# Shaping a nanobody against a bacterial general stress protein

A tyrosine sits on a strand of our target, a bacterial general stress protein, with a glutamate and a lysine nearby. Its ring offers a surface to pack against, and its hydroxyl can form hydrogen bonds. The binder is a nanobody, numbered sequentially rather than by an antibody scheme. All structures and outcomes here are computed, not measured.

Target: MNHLLELITDVKVSMLTTQDADGNLRSRPMQTTEAEASGVLWFFTSDHHGKAEEIEKDPRVNLSYAMPEKNRYISVSGLGEIVHDLDKKKELWKPVYKAWFADGPEDSHCALLKVYIEKAEYWDATSSTIVQIVGFTKALLTGKPYRGEANGPDSHKKIEFGKDANAPTA

Starting nanobody: EVQLVESGGGLVQPGGSLRLSCVGSGRTISDSAMGWYRQAPGQEPEFLARIFIDGNTNYADSVKGRFTISRDLAKSTVYLQMDYLKPEDTAVYYCNAVSAATSLNAWGQGTQVTVSS

The two are predicted to dock like this:
Amino acid sequence: MNHLLELITDVKVSMLTTQDADGNLRSRPMQTTEAEASGVLWFFTSDHHGKAEEIEKDPRVNLSYAMPEKNRYISVSGLGEIVHDLDKKKELWKPVYKAWFADGPEDSHCALLKVYIEKAEYWDATSSTIVQIVGFTKALLTGKPYRGEANGPDSHKKIEFGKDANAPTA
Amino acid sequence: EVQLVESGGGLVQPGGSLRLSCVGSGRTISDSAMGWYRQAPGQEPEFLARIFIDGNTNYADSVKGRFTISRDLAKSTVYLQMDYLKPEDTAVYYCNAVSAATSLNAWGQGTQVTVSS
Repeated sequence: MNHLLELITDVKVSMLTTQDADGNLRSRPMQTTEAEASGVLWFFTSDHHGKAEEIEKDPRVNLSYAMPEKNRYISVSGLGEIVHDLDKKKELWKPVYKAWFADGPEDSHCALLKVYIEKAEYWDATSSTIVQIVGFTKALLTGKPYRGEANGPDSHKKIEFGKDANAPTA
Repeated sequence: EVQLVESGGGLVQPGGSLRLSCVGSGRTISDSAMGWYRQAPGQEPEFLARIFIDGNTNYADSVKGRFTISRDLAKSTVYLQMDYLKPEDTAVYYCNAVSAATSLNAWGQGTQVTVSS
């Protein structure tokens, strides 16, 4: 656990993947604010964008960290929770976050994403998978940049359940 | 295989209370985030409450202060205590278990709650 958290802290930025209402996977960059030894990750986020609603409806998330220059990659599977605790926001606050939240931790759009780590895998320079990653990295360097659009609030759709398998009881 | 079985639904008068139960197989309750949802006919499903593996809870604004999620790990059971029930709370209530590590997204069969005089 501690080595994983050290790698996360060094890489810092991840792609957070959430599931929208249609079951599609959507990803966006997130800066890790804190990694707790208990297996919790913290991020500042806006609670008025679609990812907050997506996480409420389905809390399963992935965080993908990559530092190609050191052949370091991290995959975290976990559960997300949007948190509005002002004391926690003040505890984690850094001046750099004013770029996104002009009113500081009291900003009405300012929230935290709490990720409970369930499983993680990592690859670093000391792993045998480094050879496979180097070959993969050469393929990525010859590829075109990904230009996917971020999830918009209007891209989510509602979860349907209670159909044939979950029909009402007698 | 994960199984979730809800119970405790029924007919209750406005202002009344009801406690729903969800029994989970194996270690599902301890190893997953557990949630309650509801769906009325012709309506979209609605998230109500979730309890995370560390016991922390989260509620939809529509039920905050009236509904309480809890669990008893020894009985492999999650509860939804519903107080001050209104006719608008009439729906089928579903228990849900999620874990990203195992790609789990399991649902119970639902239990009907009807609030009517």

That tyrosine is the target's Tyr116, and the nanobody's CDR2 loop meets it along with Glu81 and Lys114. CDR3 lies across the target's Pro59, Arg60, Ser77, Gly78 and Glu118, while framework residues reach the helix carrying Glu56 and Lys57. Every edit is to the nanobody, and each mutant is compared with the current lead, initially the starting design.

## 1. Phe52Trp and Leu104Val

Phe52 in CDR2 rests against the target's Glu81 and Tyr116, while Leu104 in CDR3 grazes Arg60. The mutant ranks lower.

Trp52 adds contacts with the target's Pro59 and Leu79, and Val104 still grazes Arg60. However, the nanobody shifts, losing the hydrogen bonds from its Arg50 to the Glu56 backbone and from its Asn56 to Tyr116. Those losses may outweigh the added packing.

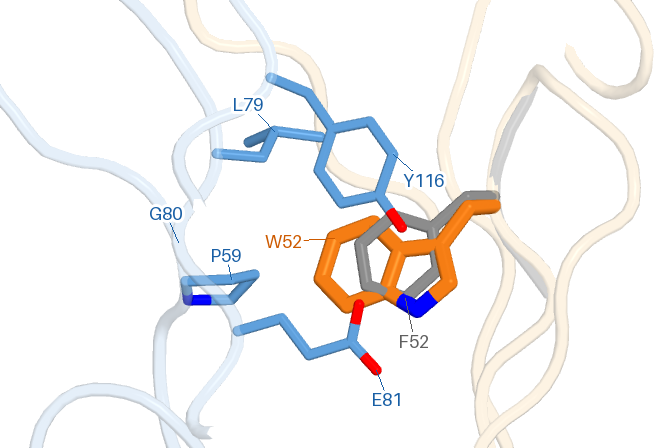
Phe52Trp near the target's Pro59, Leu79, Glu81 and Tyr116, with the old side chain gray, the new one orange and the target blue. Dashes in these pictures mark polar contacts in a single prediction; a bond that most other predictions lack is treated as absent in the text.

## 2. Phe52Tyr

This edit adds only a hydroxyl to the ring that meets the target's Glu81 and Tyr116. It is predicted to be strongly deleterious.

No reliable binding arrangement emerges. The hydroxyl may lack a suitable partner here, though the contacts cannot establish that.

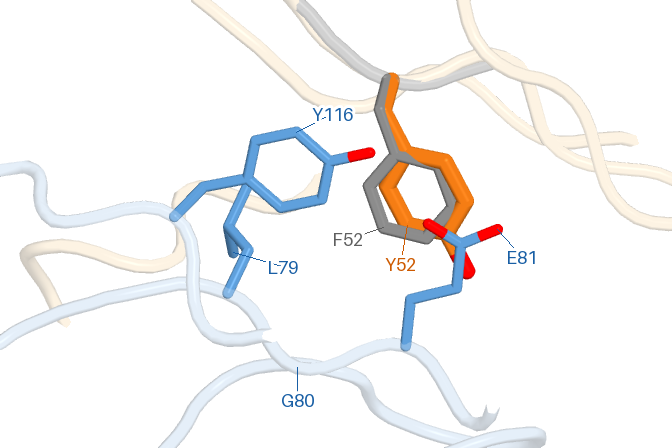
Phe52Tyr overlaid near the target's Leu79, Glu81 and Tyr116.

## 3. Thr28Ile and Ser30Arg

Neither of these CDR1 residues touches the target consistently. The mutant is a far poorer predicted binder.

Its placement becomes uncertain, which the old contacts do not explain.

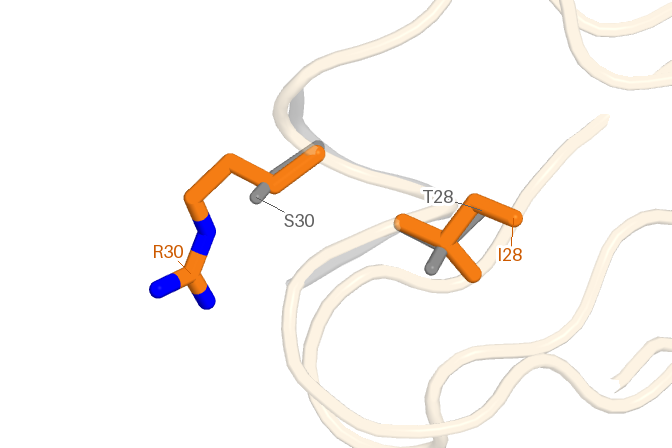
Thr28Ile and Ser30Arg, with no target residue close enough to draw.

## 4. Arg50Tyr and Ser103Ala

Arg50 in CDR2 hydrogen-bonds to the backbone of the target's Glu56 and leans on Pro59. Ser103 in CDR3 only brushes Arg60. This pair ranks much lower.

The complex is poorly defined. Tyrosine plausibly cannot reproduce arginine's long, flexible reach to the backbone, although neither edit is tested alone.

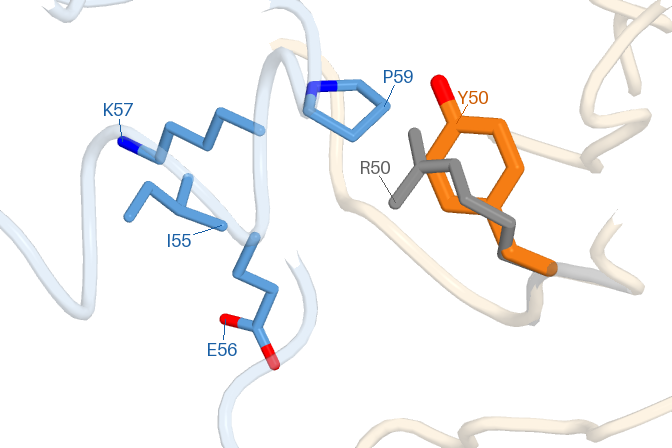
Arg50Tyr overlaid near the target's Glu56, Lys57 and Pro59.

## 5. Ser99Glu and Leu104Phe

In CDR3, Ser99 hydrogen-bonds to the target's Glu118, and Leu104 lightly touches Arg60. The mutant is expected to be a much weaker binder.

It has no dependable placement. Glu99 would bring negative charge close to Glu118, so repulsion may contribute.

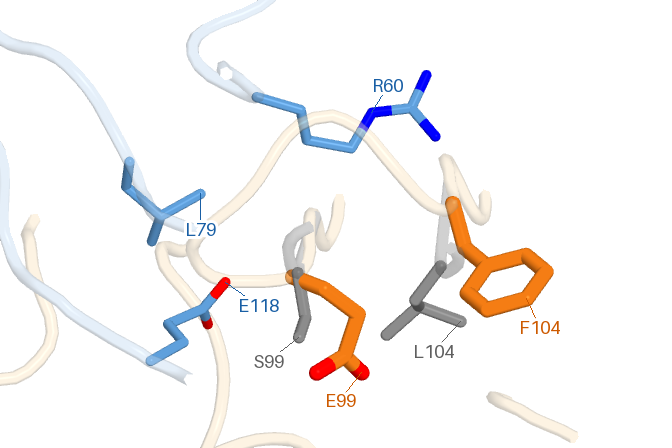
Ser99Glu and Leu104Phe overlaid near the target's Arg60, Leu79 and Glu118.

## 6. Asp31Leu and Asn58Asp

Asp31 in CDR1 skims the target's Glu118, and Asn58 in CDR2 skims Glu81 and Ile82. Together the edits are predicted to be very harmful.

The docking is unresolved. Asp58 might repel Glu81, but its effect cannot be separated from that of Leu31.

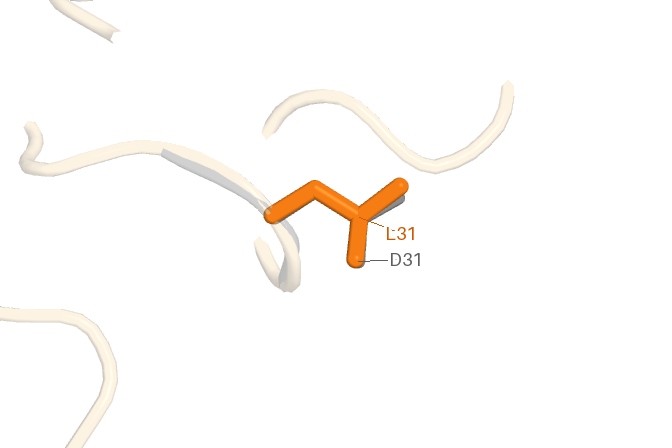
Asp31Leu, with no target residue within drawing range.

## 7. Ser99Tyr, Ala101Gly and Leu104His

Ser99 and the backbone of Ala101 hydrogen-bond to the target's Glu118, against which Ala101 also packs. Leu104 grazes Arg60. The mutant ranks far lower.

No clear interface forms in the model. Tyrosine may crowd the approach to Glu118, while glycine removes a packing methyl group and could loosen CDR3.

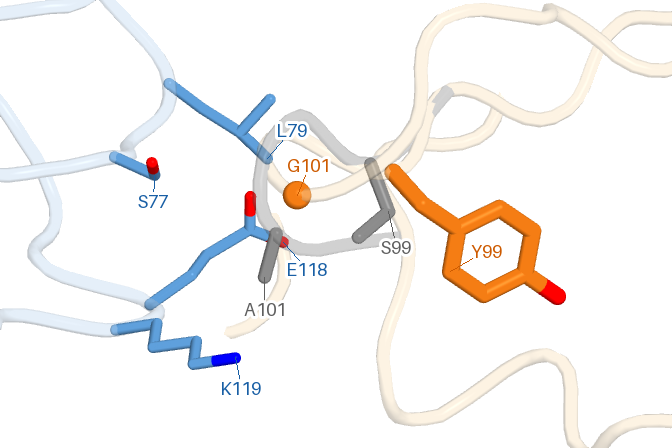
Ser99Tyr and Ala101Gly overlaid near the target's Ser77, Leu79, Glu118 and Lys119.

## 8. Asp31Asn and Asn56His

Asp31 makes marginal contact with the target's Glu118, whereas Asn56 in CDR2 hydrogen-bonds to Glu81 and Tyr116. A much weaker binder is expected.

The nanobody cannot be placed with confidence. Both new side chains can form hydrogen bonds, and the contacts do not reveal which edit matters.

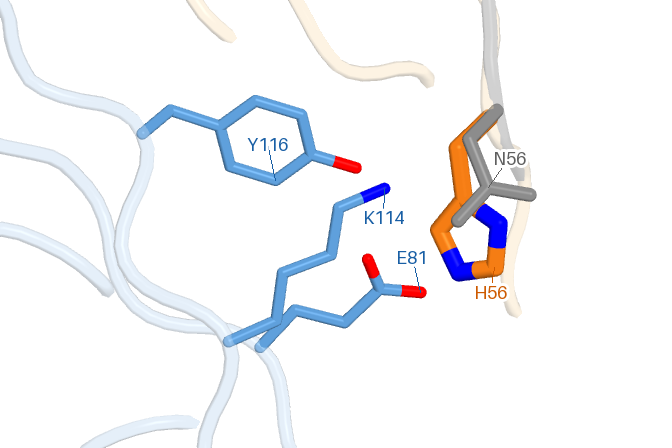
Asn56His overlaid near the target's Glu81, Lys114 and Tyr116.

## 9. Val98Ile

Val98 in CDR3 sits against the target's Pro59 and Arg60. Lengthening it by one carbon is predicted to be beneficial, and this mutant becomes the current lead.

Ile98 keeps the same partners, but the nanobody shifts and its Phe52 now also packs against Leu79. Isoleucine probably fits more snugly against the proline ring and the nonpolar part of arginine.

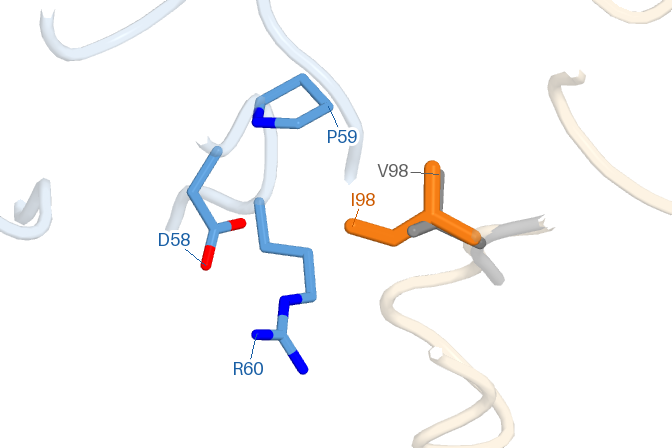
Val98Ile beside the target's Asp58, Pro59 and Arg60.

## 10. Phe52Tyr with Ile98 in place

Phe52 now contacts the target's Leu79, Glu81 and Tyr116. Adding the hydroxyl gives a far poorer predicted binder.

Placement is again uncertain. The same result in both backgrounds suggests that a polar tip suits this position badly.

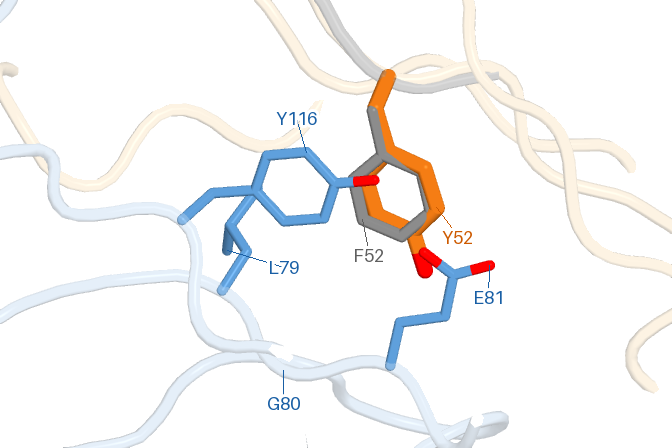
Phe52Tyr overlaid near the target's Leu79, Gly80, Glu81 and Tyr116.

## 11. Asp31Asn, Asn58Tyr and Thr102Tyr

In the current lead, Asp31 brushes the target's Gly135, Asn58 lies against Glu81, and Thr102 in CDR3 has no lasting partner. The combination is predicted to be strongly deleterious.

The interface is ill defined. Tyr58 may be too bulky beside Glu81, but either companion edit could be responsible.

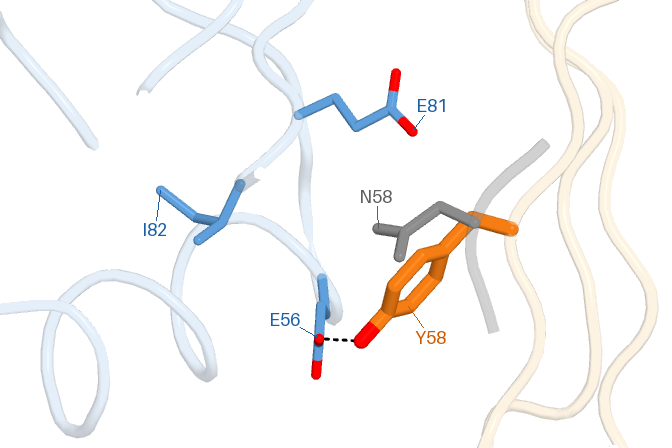
Asn58Tyr near the target's Glu56, Glu81 and Ile82.

## 12. Ser30His and Ser99Thr

Ser30 just reaches the target's Gly135, and Ser99 hydrogen-bonds to Glu118. The mutant ranks higher, so both edits join Ile98 in the current lead.

His30 packs against the target's Phe136. Thr99 gives up the hydrogen bond and only grazes Arg60, Leu79 and Glu118, so that bond appears dispensable. The new ring contact may compensate, though neither edit is isolated.

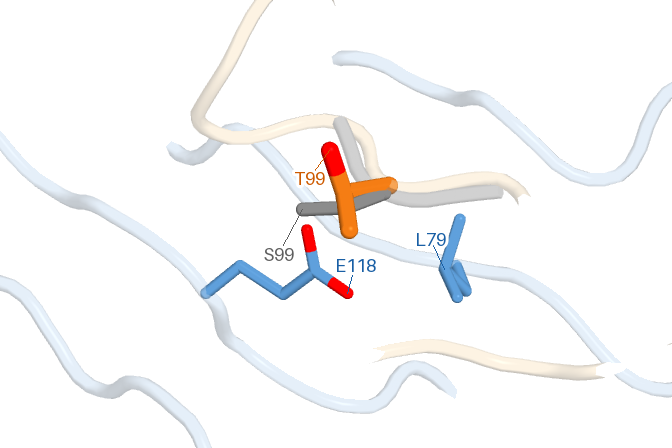
Ser99Thr near the target's Leu79 and Glu118.

## 13. Asp31Phe and Phe52Leu

Asp31 now rests on the target's Gly135, while Phe52 covers Leu79, Glu81 and Tyr116. These edits are predicted to be very harmful.

No settled arrangement results. Leucine is nonpolar but lacks the flat ring that may fit this patch, and Phe31 could also interfere.

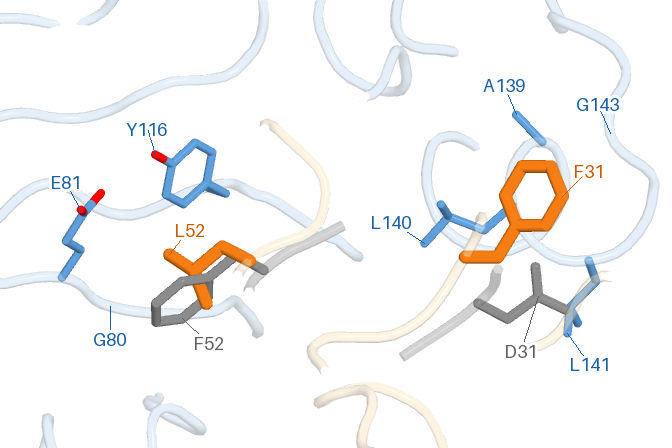
Phe52Leu and Asp31Phe with the target's Glu81, Tyr116, Ala139 and Leu140.

## 14. Ile53Arg, Asn56His and Thr57Ala

Within CDR2, Ile53 skims the target's Gly135, Asn56 hydrogen-bonds to Tyr116, and Thr57 skims Glu81. This mutant is expected to be a stronger binder and becomes the current lead.

Arg53 hydrogen-bonds to the backbones of the target's Gly39 and Ile117 and packs against Tyr116. His56 both hydrogen-bonds to and lies against Glu81, which Ala57 still only brushes. The nanobody's Ala100 loses its packing with Arg60.

Arginine suits backbone carbonyls, and histidine can donate a hydrogen bond to glutamate, so either may help. His56 also appeared in mutant 8, showing that one combination cannot settle an edit's value.

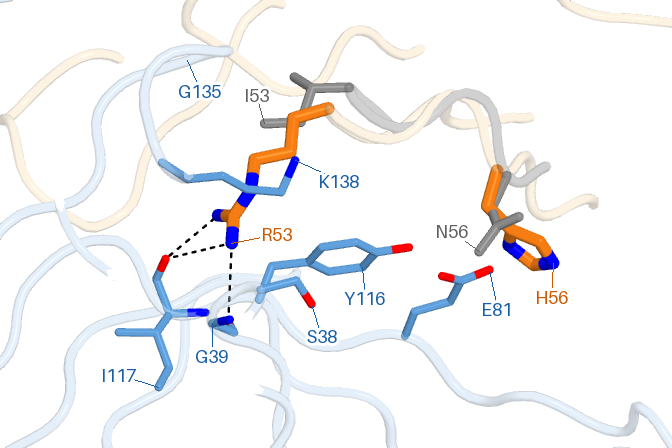
Ile53Arg and Asn56His among the target's Gly39, Glu81, Tyr116 and Ile117.

## 15. Phe52Pro, Asp54His and Ala57Glu

Phe52 covers the target's Leu79, Glu81 and Tyr116. Asp54 forms a salt bridge with Lys114 and both hydrogen-bonds to and packs against Tyr116. Ala57 grazes Glu81. The mutant ranks far lower.

Its docking is unreliable. Proline removes the aromatic ring, histidine removes the charge opposite Lys114, and Glu57 may repel Glu81. Any of these could contribute.

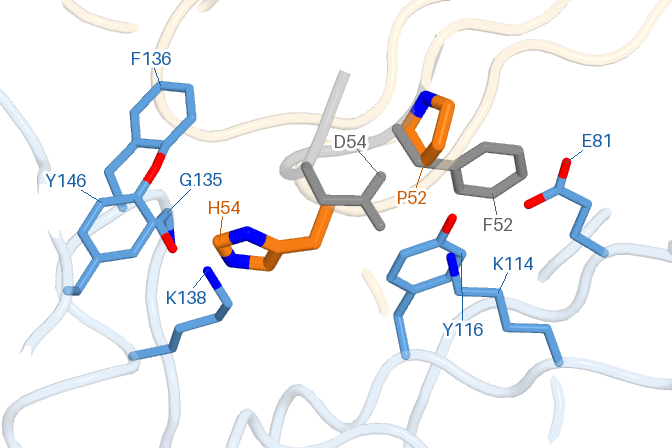
Phe52Pro and Asp54His overlaid near the target's Glu81, Lys114 and Tyr116.

## 16. Asp31Asn and His56Asp

Asp31 no longer has a steady partner, while His56 packs against and hydrogen-bonds to the target's Glu81. The result is a much poorer predicted binder.

No trustworthy placement emerges. Asp56 would probably repel Glu81, but every mutant that edits Asp31 ranks far lower, so Asn31 is also suspect.

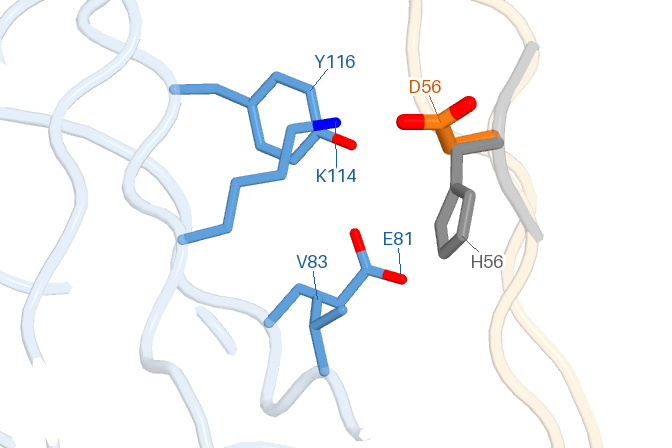
His56Asp overlaid near the target's Glu81, Val83, Lys114 and Tyr116.

## What the target wants

The best design is mutant 14, carrying Ser30His, Ile53Arg, Asn56His, Thr57Ala, Val98Ile and Ser99Thr. It ranks far higher than the start, with a confidently predicted interface.

Final nanobody: EVQLVESGGGLVQPGGSLRLSCVGSGRTIHDSAMGWYRQAPGQEPEFLARIFRDGHANYADSVKGRFTISRDLAKSTVYLQMDYLKPEDTAVYYCNAITAATSLNAWGQGTQVTVSS

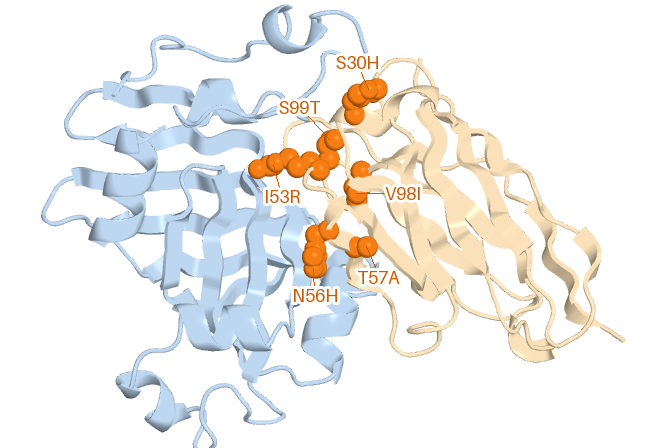
The final complex, with the target pale blue, the nanobody pale orange and the edited side chains as orange spheres.

In CDR2, the predictions favor Phe52 against the target's Leu79, Glu81 and Tyr116, and acidic Asp54 opposite Lys114. Long hydrogen-bond donors, Arg50 and Arg53, reach the target's backbone, while polar His56 and Asn58 meet Glu81.

In CDR3, they favor branched, nonpolar Ile98 on the target's Pro59 and Arg60. Small residues follow at nanobody positions 99 to 101, where the alanine backbones bond to Glu118. In the framework, the unedited Tyr37 bonds to the backbone of the target's Lys57, and Phe47 rests on Glu56.

The clearest predicted liability is tyrosine at nanobody position 52. Evidence from combined edits also argues against other replacements of Phe52, new acidic side chains near the target's Glu81 or Glu118, bulk at position 99, and changing Asp31, although its sparse contacts do not explain why.